The target is an Hpt domain-containing protein.

Target sequence: MPAPSFSGPMPAQLAKALADAREQFIRRLVPQIVEIERLQAALDEPGQLAGAIGRLAAIIHKISGVAATVGFPDLGAQAAALDLQLQRLLRTPRPRVPTGLSAMLERLMDLMEDAAFDG

Starting binder sequence: MELWEEYLEKLEEAKEEGDEEKVIEILEEFIEEFKKLPNPSEEDYFIYRAILIIAVADYPDLYDYLFEV

Modelled complex:
């Protein structure tokens, strides 16, 4: 969605700087996939649930803030949907993992892989 | 020179120097200047967000600024 809000082409110096930010975002994706996989497994561990939710929320919140602007709108949309659910869970005193959260995380990681290899 | 161009230039210089405290100073100034705009356009919001992202790209501890809108 965010690609061009401009009435004309994006200024060259802004485009260059944003391309550099895109490269930094891409470099973080593979380590983040590894961490998300670990946290997904931790959702099933007794006593680890709240911590895993918090750490997932932190990672995914950051992705949701950046991805669309640096040219990954589908990744950004998936991250925002997950972030909304994770933020809701953080406000819940005894959270339960919703049915389908794991599938949403797997789709997120697929989109992250696509960005890392196609980006 | 457009206002955002001035801030981008300052940010790039501070980042090249590795001066995180200077990046914070420039960011906070930029946020305050953006708040003064009457009726920002969609383009203004995109540029605002882009500048924030460019600023914090190398500084994970600063990511909270992305949500200062």
């Amino acid at each position: 969605m965010p690609a061009p809000s401009f009435s004309g082409p994006m200024p060259a110096q802004l485009a260059k700087a944003l391309a550099d930010a895109r490269e930094q975002f891409i470099r973080r994706l593979v380590p983040q996939i590894v961490e998300i996989e670990r946290l997904q497994a931790a959702l099933d561990e007794p006593g680890q649930l709240a911590g895993a939710i918090g750490r997932l929320a932190a990672i995914i919140h950051k992705i949701s803030g950046v991805a669309a602007t640096v040219g990954f709108p589908d990744l950004g949309a998936q991250a925002a949907a997950l972030d909304l659910q994770l933020q809701r869970l953080l406000r819940t005193p005894r959270p339960r993992v919703p049915t389908g959260l794991s599938a949403m995380l797997e789709r997120l990681m697929d989109l992250m892989e696509d960005a890392a290899f196609d980006g | 020179m457009e206002l955002w161009e001035e801030y981008l230039e300052k940010l790039e210089e501070a980042k090249e120097e590795g001066d995180e405290e200077k990046v914070i100073e420039i960011l906070e100034e930029f946020i305050e200047e953006f708040k003064k705009l009457p009726n920002p356009s969609e383009e203004d919001y995109f540029i605002y967000r882009a500048i924030l992202i460019i600023a914090v790209a190398d500084y994970p501890d600063l990511y909270d600024y992305l949500f200062e809108v």

All structures and binding outcomes here are model predictions, and experiments might show something different.

## Step 1: positions 12 and 54

Re: glutamate 12 to tryptophan and isoleucine 54 to leucine, the binder is predicted to bind far more loosely. In the starting design, Ile54 rests against target Ala17 and Leu18, while Glu12 only grazes that alanine. The variant cannot be placed reliably, so contacts offer no explanation. The starting design remains the parent.

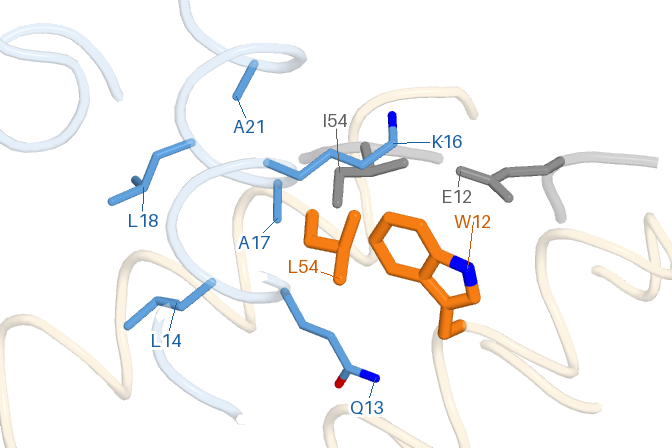
Isoleucine 54 to leucine and glutamate 12 to tryptophan (old side chains gray, new orange), with target Leu14, Ala17 and Leu18 in blue. These views use one predicted model apiece and draw its polar contacts as dashes; a bond that most other predictions lack is treated as absent in the text.

## Step 2: position 66

The leucine 66 to arginine variant is assessed here, and its predicted binding is weaker than the parent's. Leu66 touches target Gly65, whereas Arg66 finds no lasting partner. Binder Leu8 also loses target Leu14, and binder Phe67 loses target His61. A long, positive side chain may be unwelcome near target Lys62.

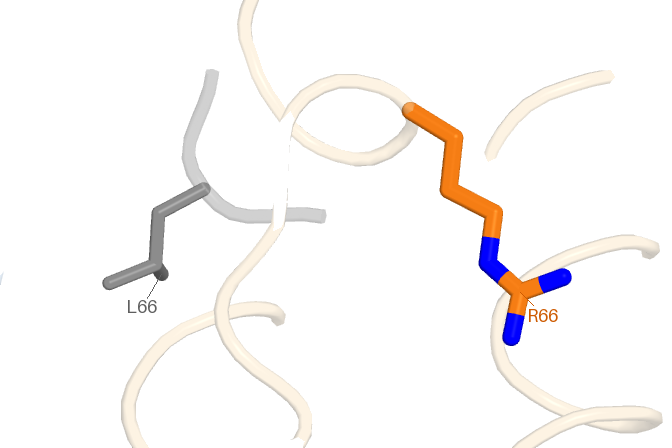
Leucine 66 to arginine, with the old binder overlaid on the new pose.

## Step 3: positions 53 and 57

Modeling suggests that, with isoleucine 53 to threonine and alanine 57 to phenylalanine, the binder loses much of its affinity. Thr53 keeps target Val66 and Thr69, and Phe57 extends its packing beyond target Ala21 to Gln24, Phe25, Arg28 and Val66. Despite the added contact, the ring may crowd the site, or threonine may be too polar.

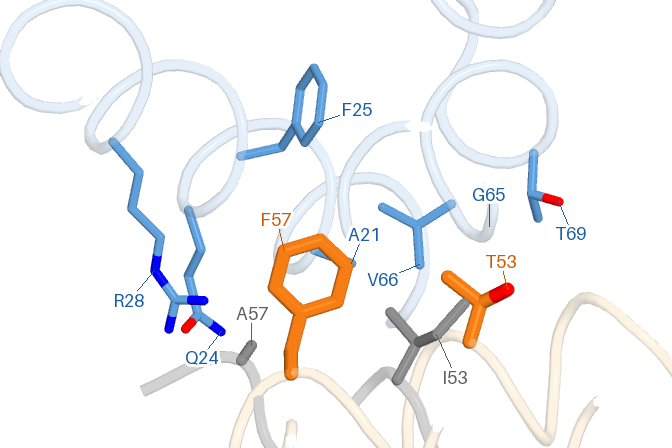
Alanine 57 to phenylalanine and isoleucine 53 to threonine, with target Ala21, Phe25, Val66 and Thr69.

## Step 4: position 57

If the binder changes alanine 57 to valine, its complex is expected to form more readily. Val57 keeps the contact with target Ala21 and the backbone hydrogen bond to target Arg28, and adds target Gln24. A small branched side chain probably fills spare room without crowding.

Nearby, binder Pro60 meets target Arg28. Binder Tyr63 trades its hydrogen bond to that arginine for packing against target His61 and Gly65, which binder Phe67 releases. This variant becomes the parent.

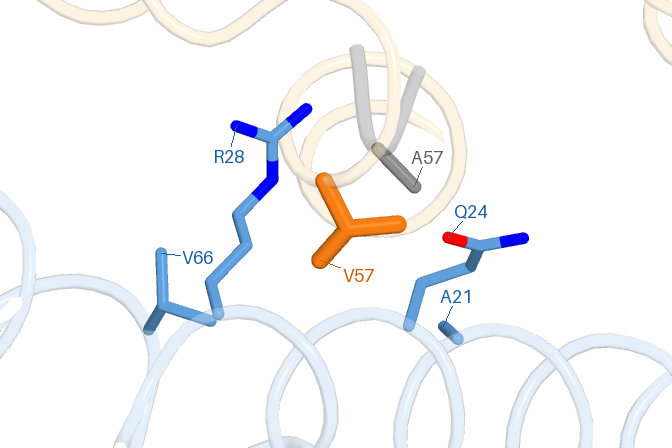
Alanine 57 to valine, with target Ala21, Gln24 and Arg28.

## Step 5: positions 4, 47, 53 and 57

Re: tryptophan 4 to isoleucine, isoleucine 47 to tyrosine, isoleucine 53 to asparagine and valine 57 to tyrosine, predicted binding is far looser. The original residues cover largely nonpolar target surface, including Leu14, Phe6, Val66 and Ala21, respectively. No dependable complex emerges, and no single swap can be blamed.

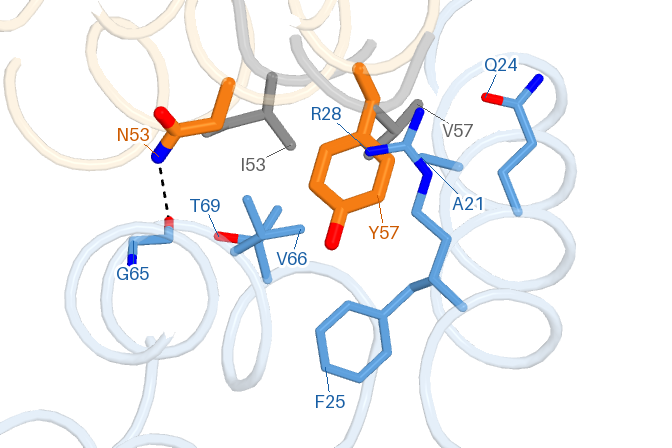
Valine 57 to tyrosine and isoleucine 53 to asparagine, with target Ala21, Arg28, Val66 and Thr69.

## Step 6: positions 49 and 50

The variant assessed here carries arginine 49 to lysine and alanine 50 to glutamine, and its computed binding is much weaker. Arg49 hydrogen-bonds to the backbone of target Gly65, which the shorter lysine only brushes. Gln50 reaches target Leu14 as well as Leu18, but binder Phe46 loses the latter. Either disruption could contribute.

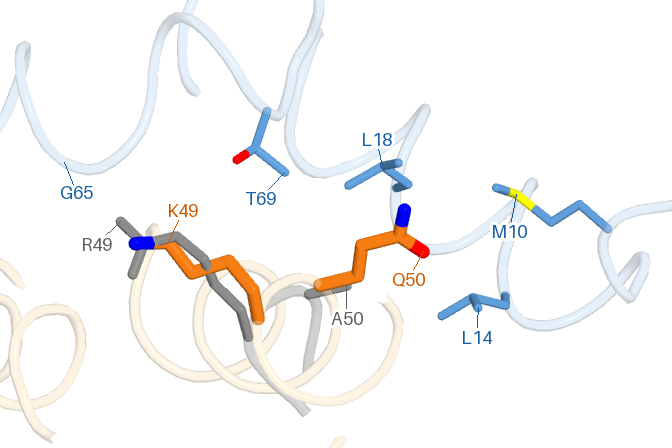
Alanine 50 to glutamine and arginine 49 to lysine, with target Leu14, Leu18 and Gly65.

## Step 7: positions 53 and 63

Modeling suggests that, with isoleucine 53 to valine and tyrosine 63 to valine, the binder gains affinity. Val53 still meets target Val66 and Thr69, while Val63 keeps only target Lys62 from the tyrosine's broader footprint. That lysine gains packing from binder Pro60 and a salt bridge from binder Asp61, and binder Asp64 hydrogen-bonds to target His61. Less bulk may let the binder's fourth helix settle into these pairings. Both swaps carry forward.

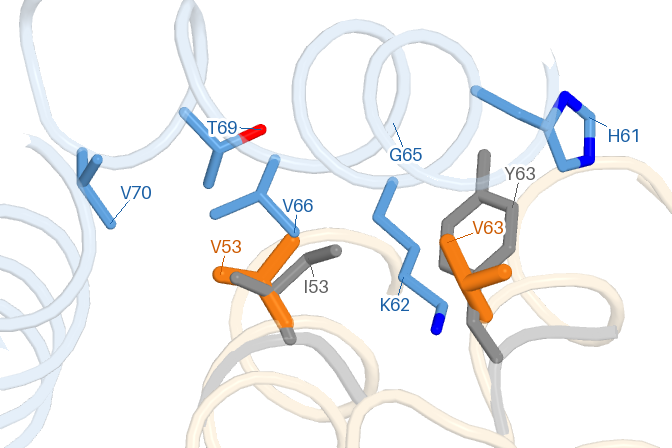
Isoleucine 53 to valine and tyrosine 63 to valine, with target His61, Lys62, Val66 and Thr69.

## Step 8: positions 11, 43, 63 and 67

If the binder takes leucine 11 to isoleucine, glutamate 43 to glutamine, valine 63 to tyrosine and phenylalanine 67 to tyrosine, the complex is expected to form less readily. Position 11 stays off the interface, and Gln43 loses the hydrogen bonds to target Ser7. The tyrosines add hydrogen bonds, including to target Arg28 and Ser64, but the pairings gained in step 7 disappear, perhaps because bulk returns at binder position 63.

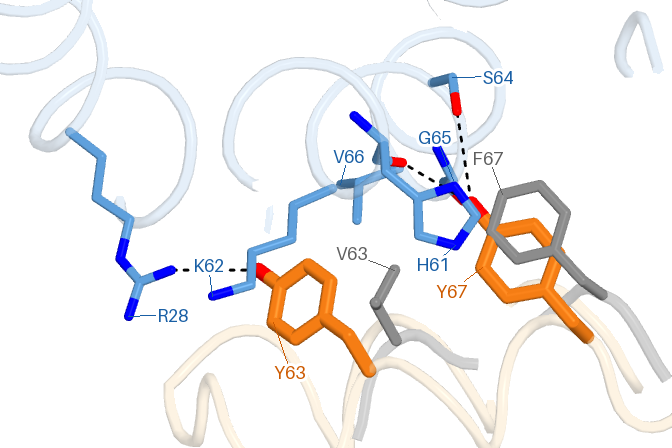
Phenylalanine 67 to tyrosine and valine 63 to tyrosine, with target Arg28, His61, Lys62 and Ser64.

## Step 9: positions 50 and 67

Re: alanine 50 to tyrosine and phenylalanine 67 to tyrosine, modeled binding is looser. Tyr67 adds hydrogen bonds to target Ser64 and the Gly65 backbone. Tyr50 spreads over target Phe6, Met10, Leu14, Leu18 and Thr69, apparently at its neighbors' expense: binder Phe46 loses target Met10 and Leu18, and binder Val53 loses target Val66.

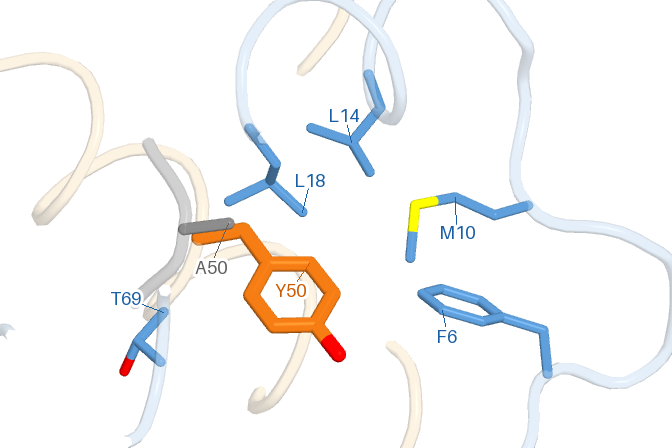
Alanine 50 to tyrosine, with target Phe6, Met10, Leu14 and Leu18.

## Step 10: positions 63 and 67

For the valine 63 to alanine and phenylalanine 67 to leucine variant, predicted binding is much weaker than the parent's. Ala63 lets go of target Lys62, Leu67 keeps target His61 but not Gly65, and binder Asp64 loses its hydrogen bond. Together, the smaller side chains probably leave the fourth helix underpacked.

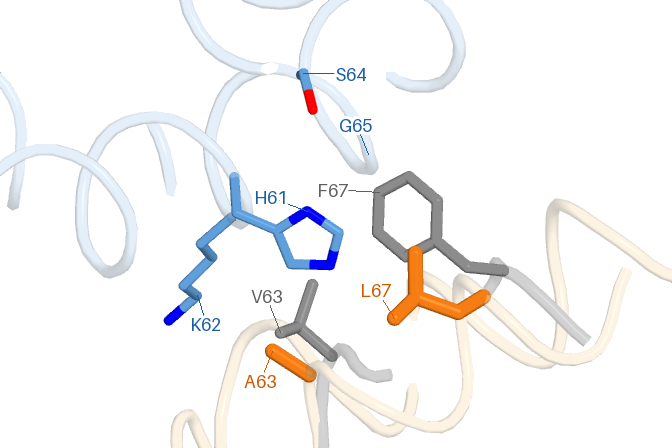
Phenylalanine 67 to leucine and valine 63 to alanine, with target His61, Lys62 and Gly65.

## Step 11: positions 50 and 57

Modeling suggests that, with alanine 50 to methionine and valine 57 to phenylalanine, affinity falls sharply. Both side chains touch more of the target, and binder Asp58 gains a salt bridge to target Arg28. Yet binder Phe46 and Val53 lose the same partners as in step 9, suggesting that the bulk displaces useful packing.

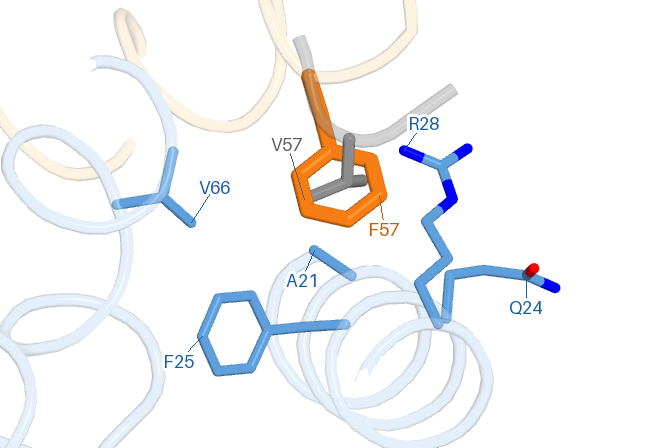
Valine 57 to phenylalanine, with target Ala21, Gln24, Phe25 and Arg28.

## Step 12: position 64

If the binder changes aspartate 64 to proline, its complex is expected to form less readily. Proline cannot make aspartate's hydrogen bond to target His61, and the salt bridge from binder Asp61 to target Lys62 also goes. Lacking a backbone amide hydrogen, proline may additionally distort the fourth helix.

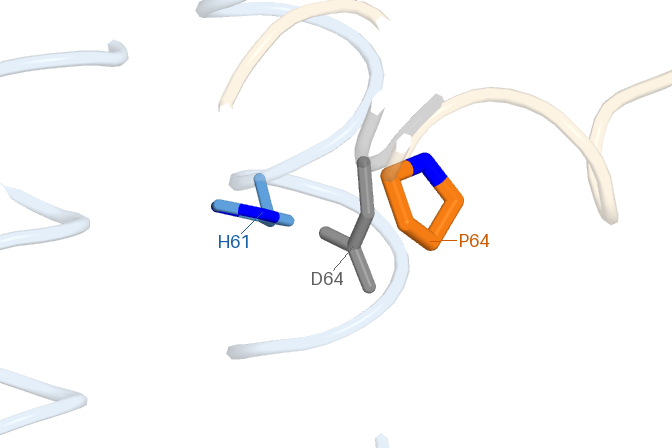
Aspartate 64 to proline, with target His61.

## Step 13: positions 43, 50, 63 and 67

Re: glutamate 43 to glutamine, alanine 50 to glutamine, valine 63 to glycine and phenylalanine 67 to histidine, computed binding is far looser. Gln43 leaves target Phe6 and Ser7, and binder Phe46 again loses target Leu18. Gly63 scarcely reaches target Lys62, which binder Pro60 and Asp61 both release. New hydrogen bonds, including from His67 to the backbone of target His61, apparently cannot compensate.

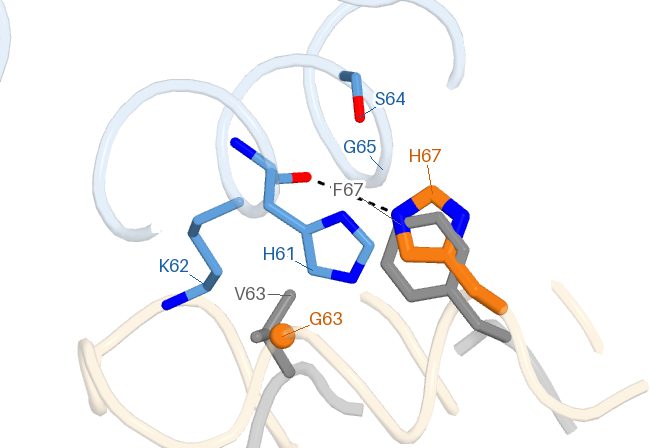
Phenylalanine 67 to histidine and valine 63 to glycine, with target His61, Lys62 and Gly65.

## Step 14: position 50

Alanine 50 to glutamine is assessed alone here, and predicted binding is much weaker than the parent's. Gln50 adds target Leu14 to alanine's contact with target Leu18, but binder Phe46 loses Leu18 and binder Val53 loses target Val66. This nonpolar spot seems too tight for a long polar side chain, which could explain much of steps 6 and 13.

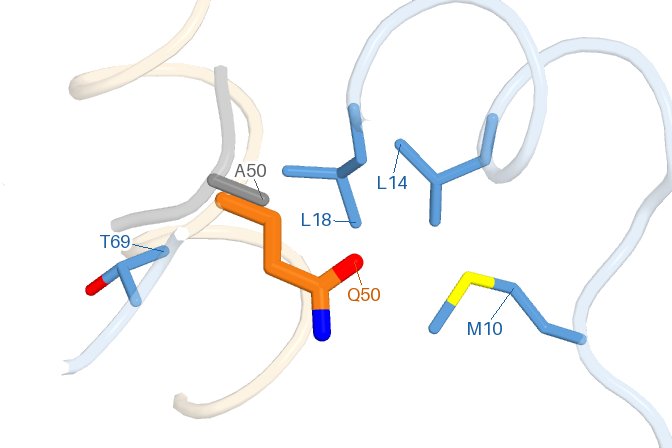
Alanine 50 to glutamine, with target Met10, Leu14 and Leu18.

## Step 15: positions 12, 55, 60 and 66

Modeling suggests that, with glutamate 12 to leucine, alanine 55 to glycine, proline 60 to aspartate and leucine 66 to alanine, the binder gains affinity. Where Pro60 simply lies against target Arg28 and Lys62, Asp60 forms salt bridges with both, although binder Asp61 loses its own. Leu12 settles onto target Ala17, Gly55 stays off the interface, and Ala66 only skims target Gly65.

Charge pairing and the new nonpolar contact are plausible causes, but neither is isolated. All four swaps enter the parent.

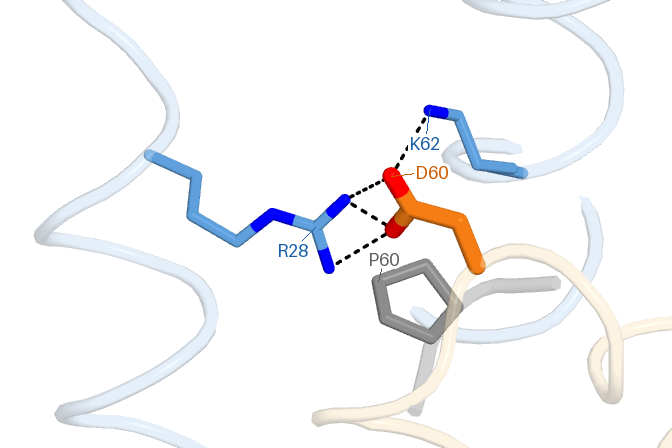
Proline 60 to aspartate, with target Arg28 and Lys62.

## Step 16: positions 53 and 57

If the binder takes valine 53 to glutamine and valine 57 to tyrosine, the complex is expected to form far less readily. In the parent, Val53 fits against target Val66 and Thr69, and Val57 against target Ala21, Gln24 and Phe25. The variant has no trustworthy placement to inspect, but it pairs a polar residue at 53 with a ring at 57, as in steps 3 and 5.

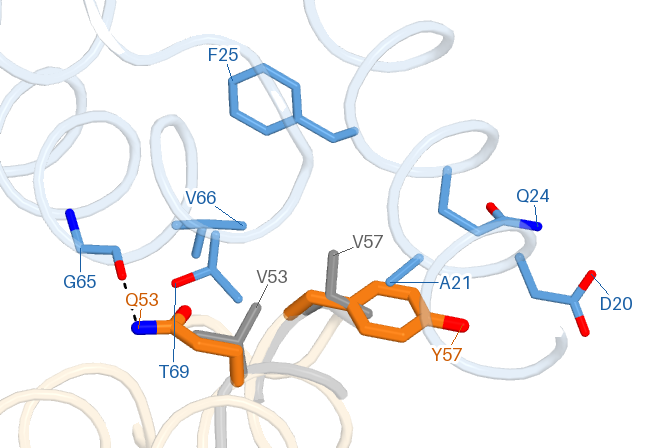
Valine 57 to tyrosine and valine 53 to glutamine, with target Ala21, Phe25, Val66 and Thr69.

## Step 17: positions 42 and 43

Re: glutamate 42 to isoleucine and glutamate 43 to aspartate, predicted binding is looser. Ile42 gives up a faint contact with target Pro4, and binder Phe46 loses target Ala3. Asp43 keeps target Phe6 and gains hydrogen bonds to target Ser7, so the contacts do not clearly explain the decline.

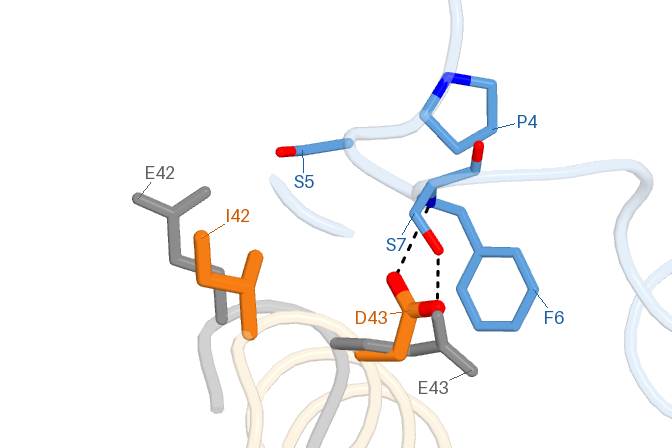
Glutamate 43 to aspartate and glutamate 42 to isoleucine, with target Pro4, Phe6 and Ser7.

## What the predictions favor

The best design is the step 15 variant, which also carries the swaps from steps 4 and 7 and is predicted to bind far better than the start.

Final binder sequence: MELWEEYLEKLLEAKEEGDEEKVIEILEEFIEEFKKLPNPSEEDYFIYRAILVIGVVDYDDLVDYAFEV

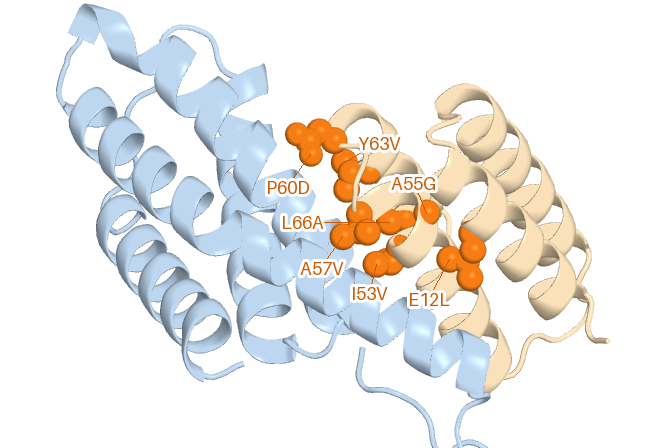
The final complex, with the target pale blue, the binder pale orange and side chains that differ from the start as orange spheres.

The predictions favor a nonpolar interface centered on the binder's third helix. Binder Phe46 and Ile47 cover target Phe6, with Phe46 also reaching target Met10 and Leu18. Binder Ile54 meets target Ala17 and Leu18, and binder Arg49 hydrogen-bonds to the backbone of target Gly65. From the first helix, Trp4, Leu8 and Leu12 cover the target from Pro11 to Ala17.

Small side chains fare best in the middle of the binder's face: alanine at 50 and valine at 53 and 57. On its fourth helix, the models favor aspartate at 60 facing target Arg28 and Lys62, aspartate at 64 facing target His61, and Val63 and Phe67 for packing. Of these, only the choices at 50, 57 and 64 are backed by single swaps.

The predictions argue against enlarging binder position 50, and against proline at 64 or arginine at 66. On the weaker evidence of combined swaps, they also disfavor rings at 57, polar residues at 53, and shrinking 63 and 67 together. A side chain that touches more of the target is a poor trade when it costs its neighbors their fit.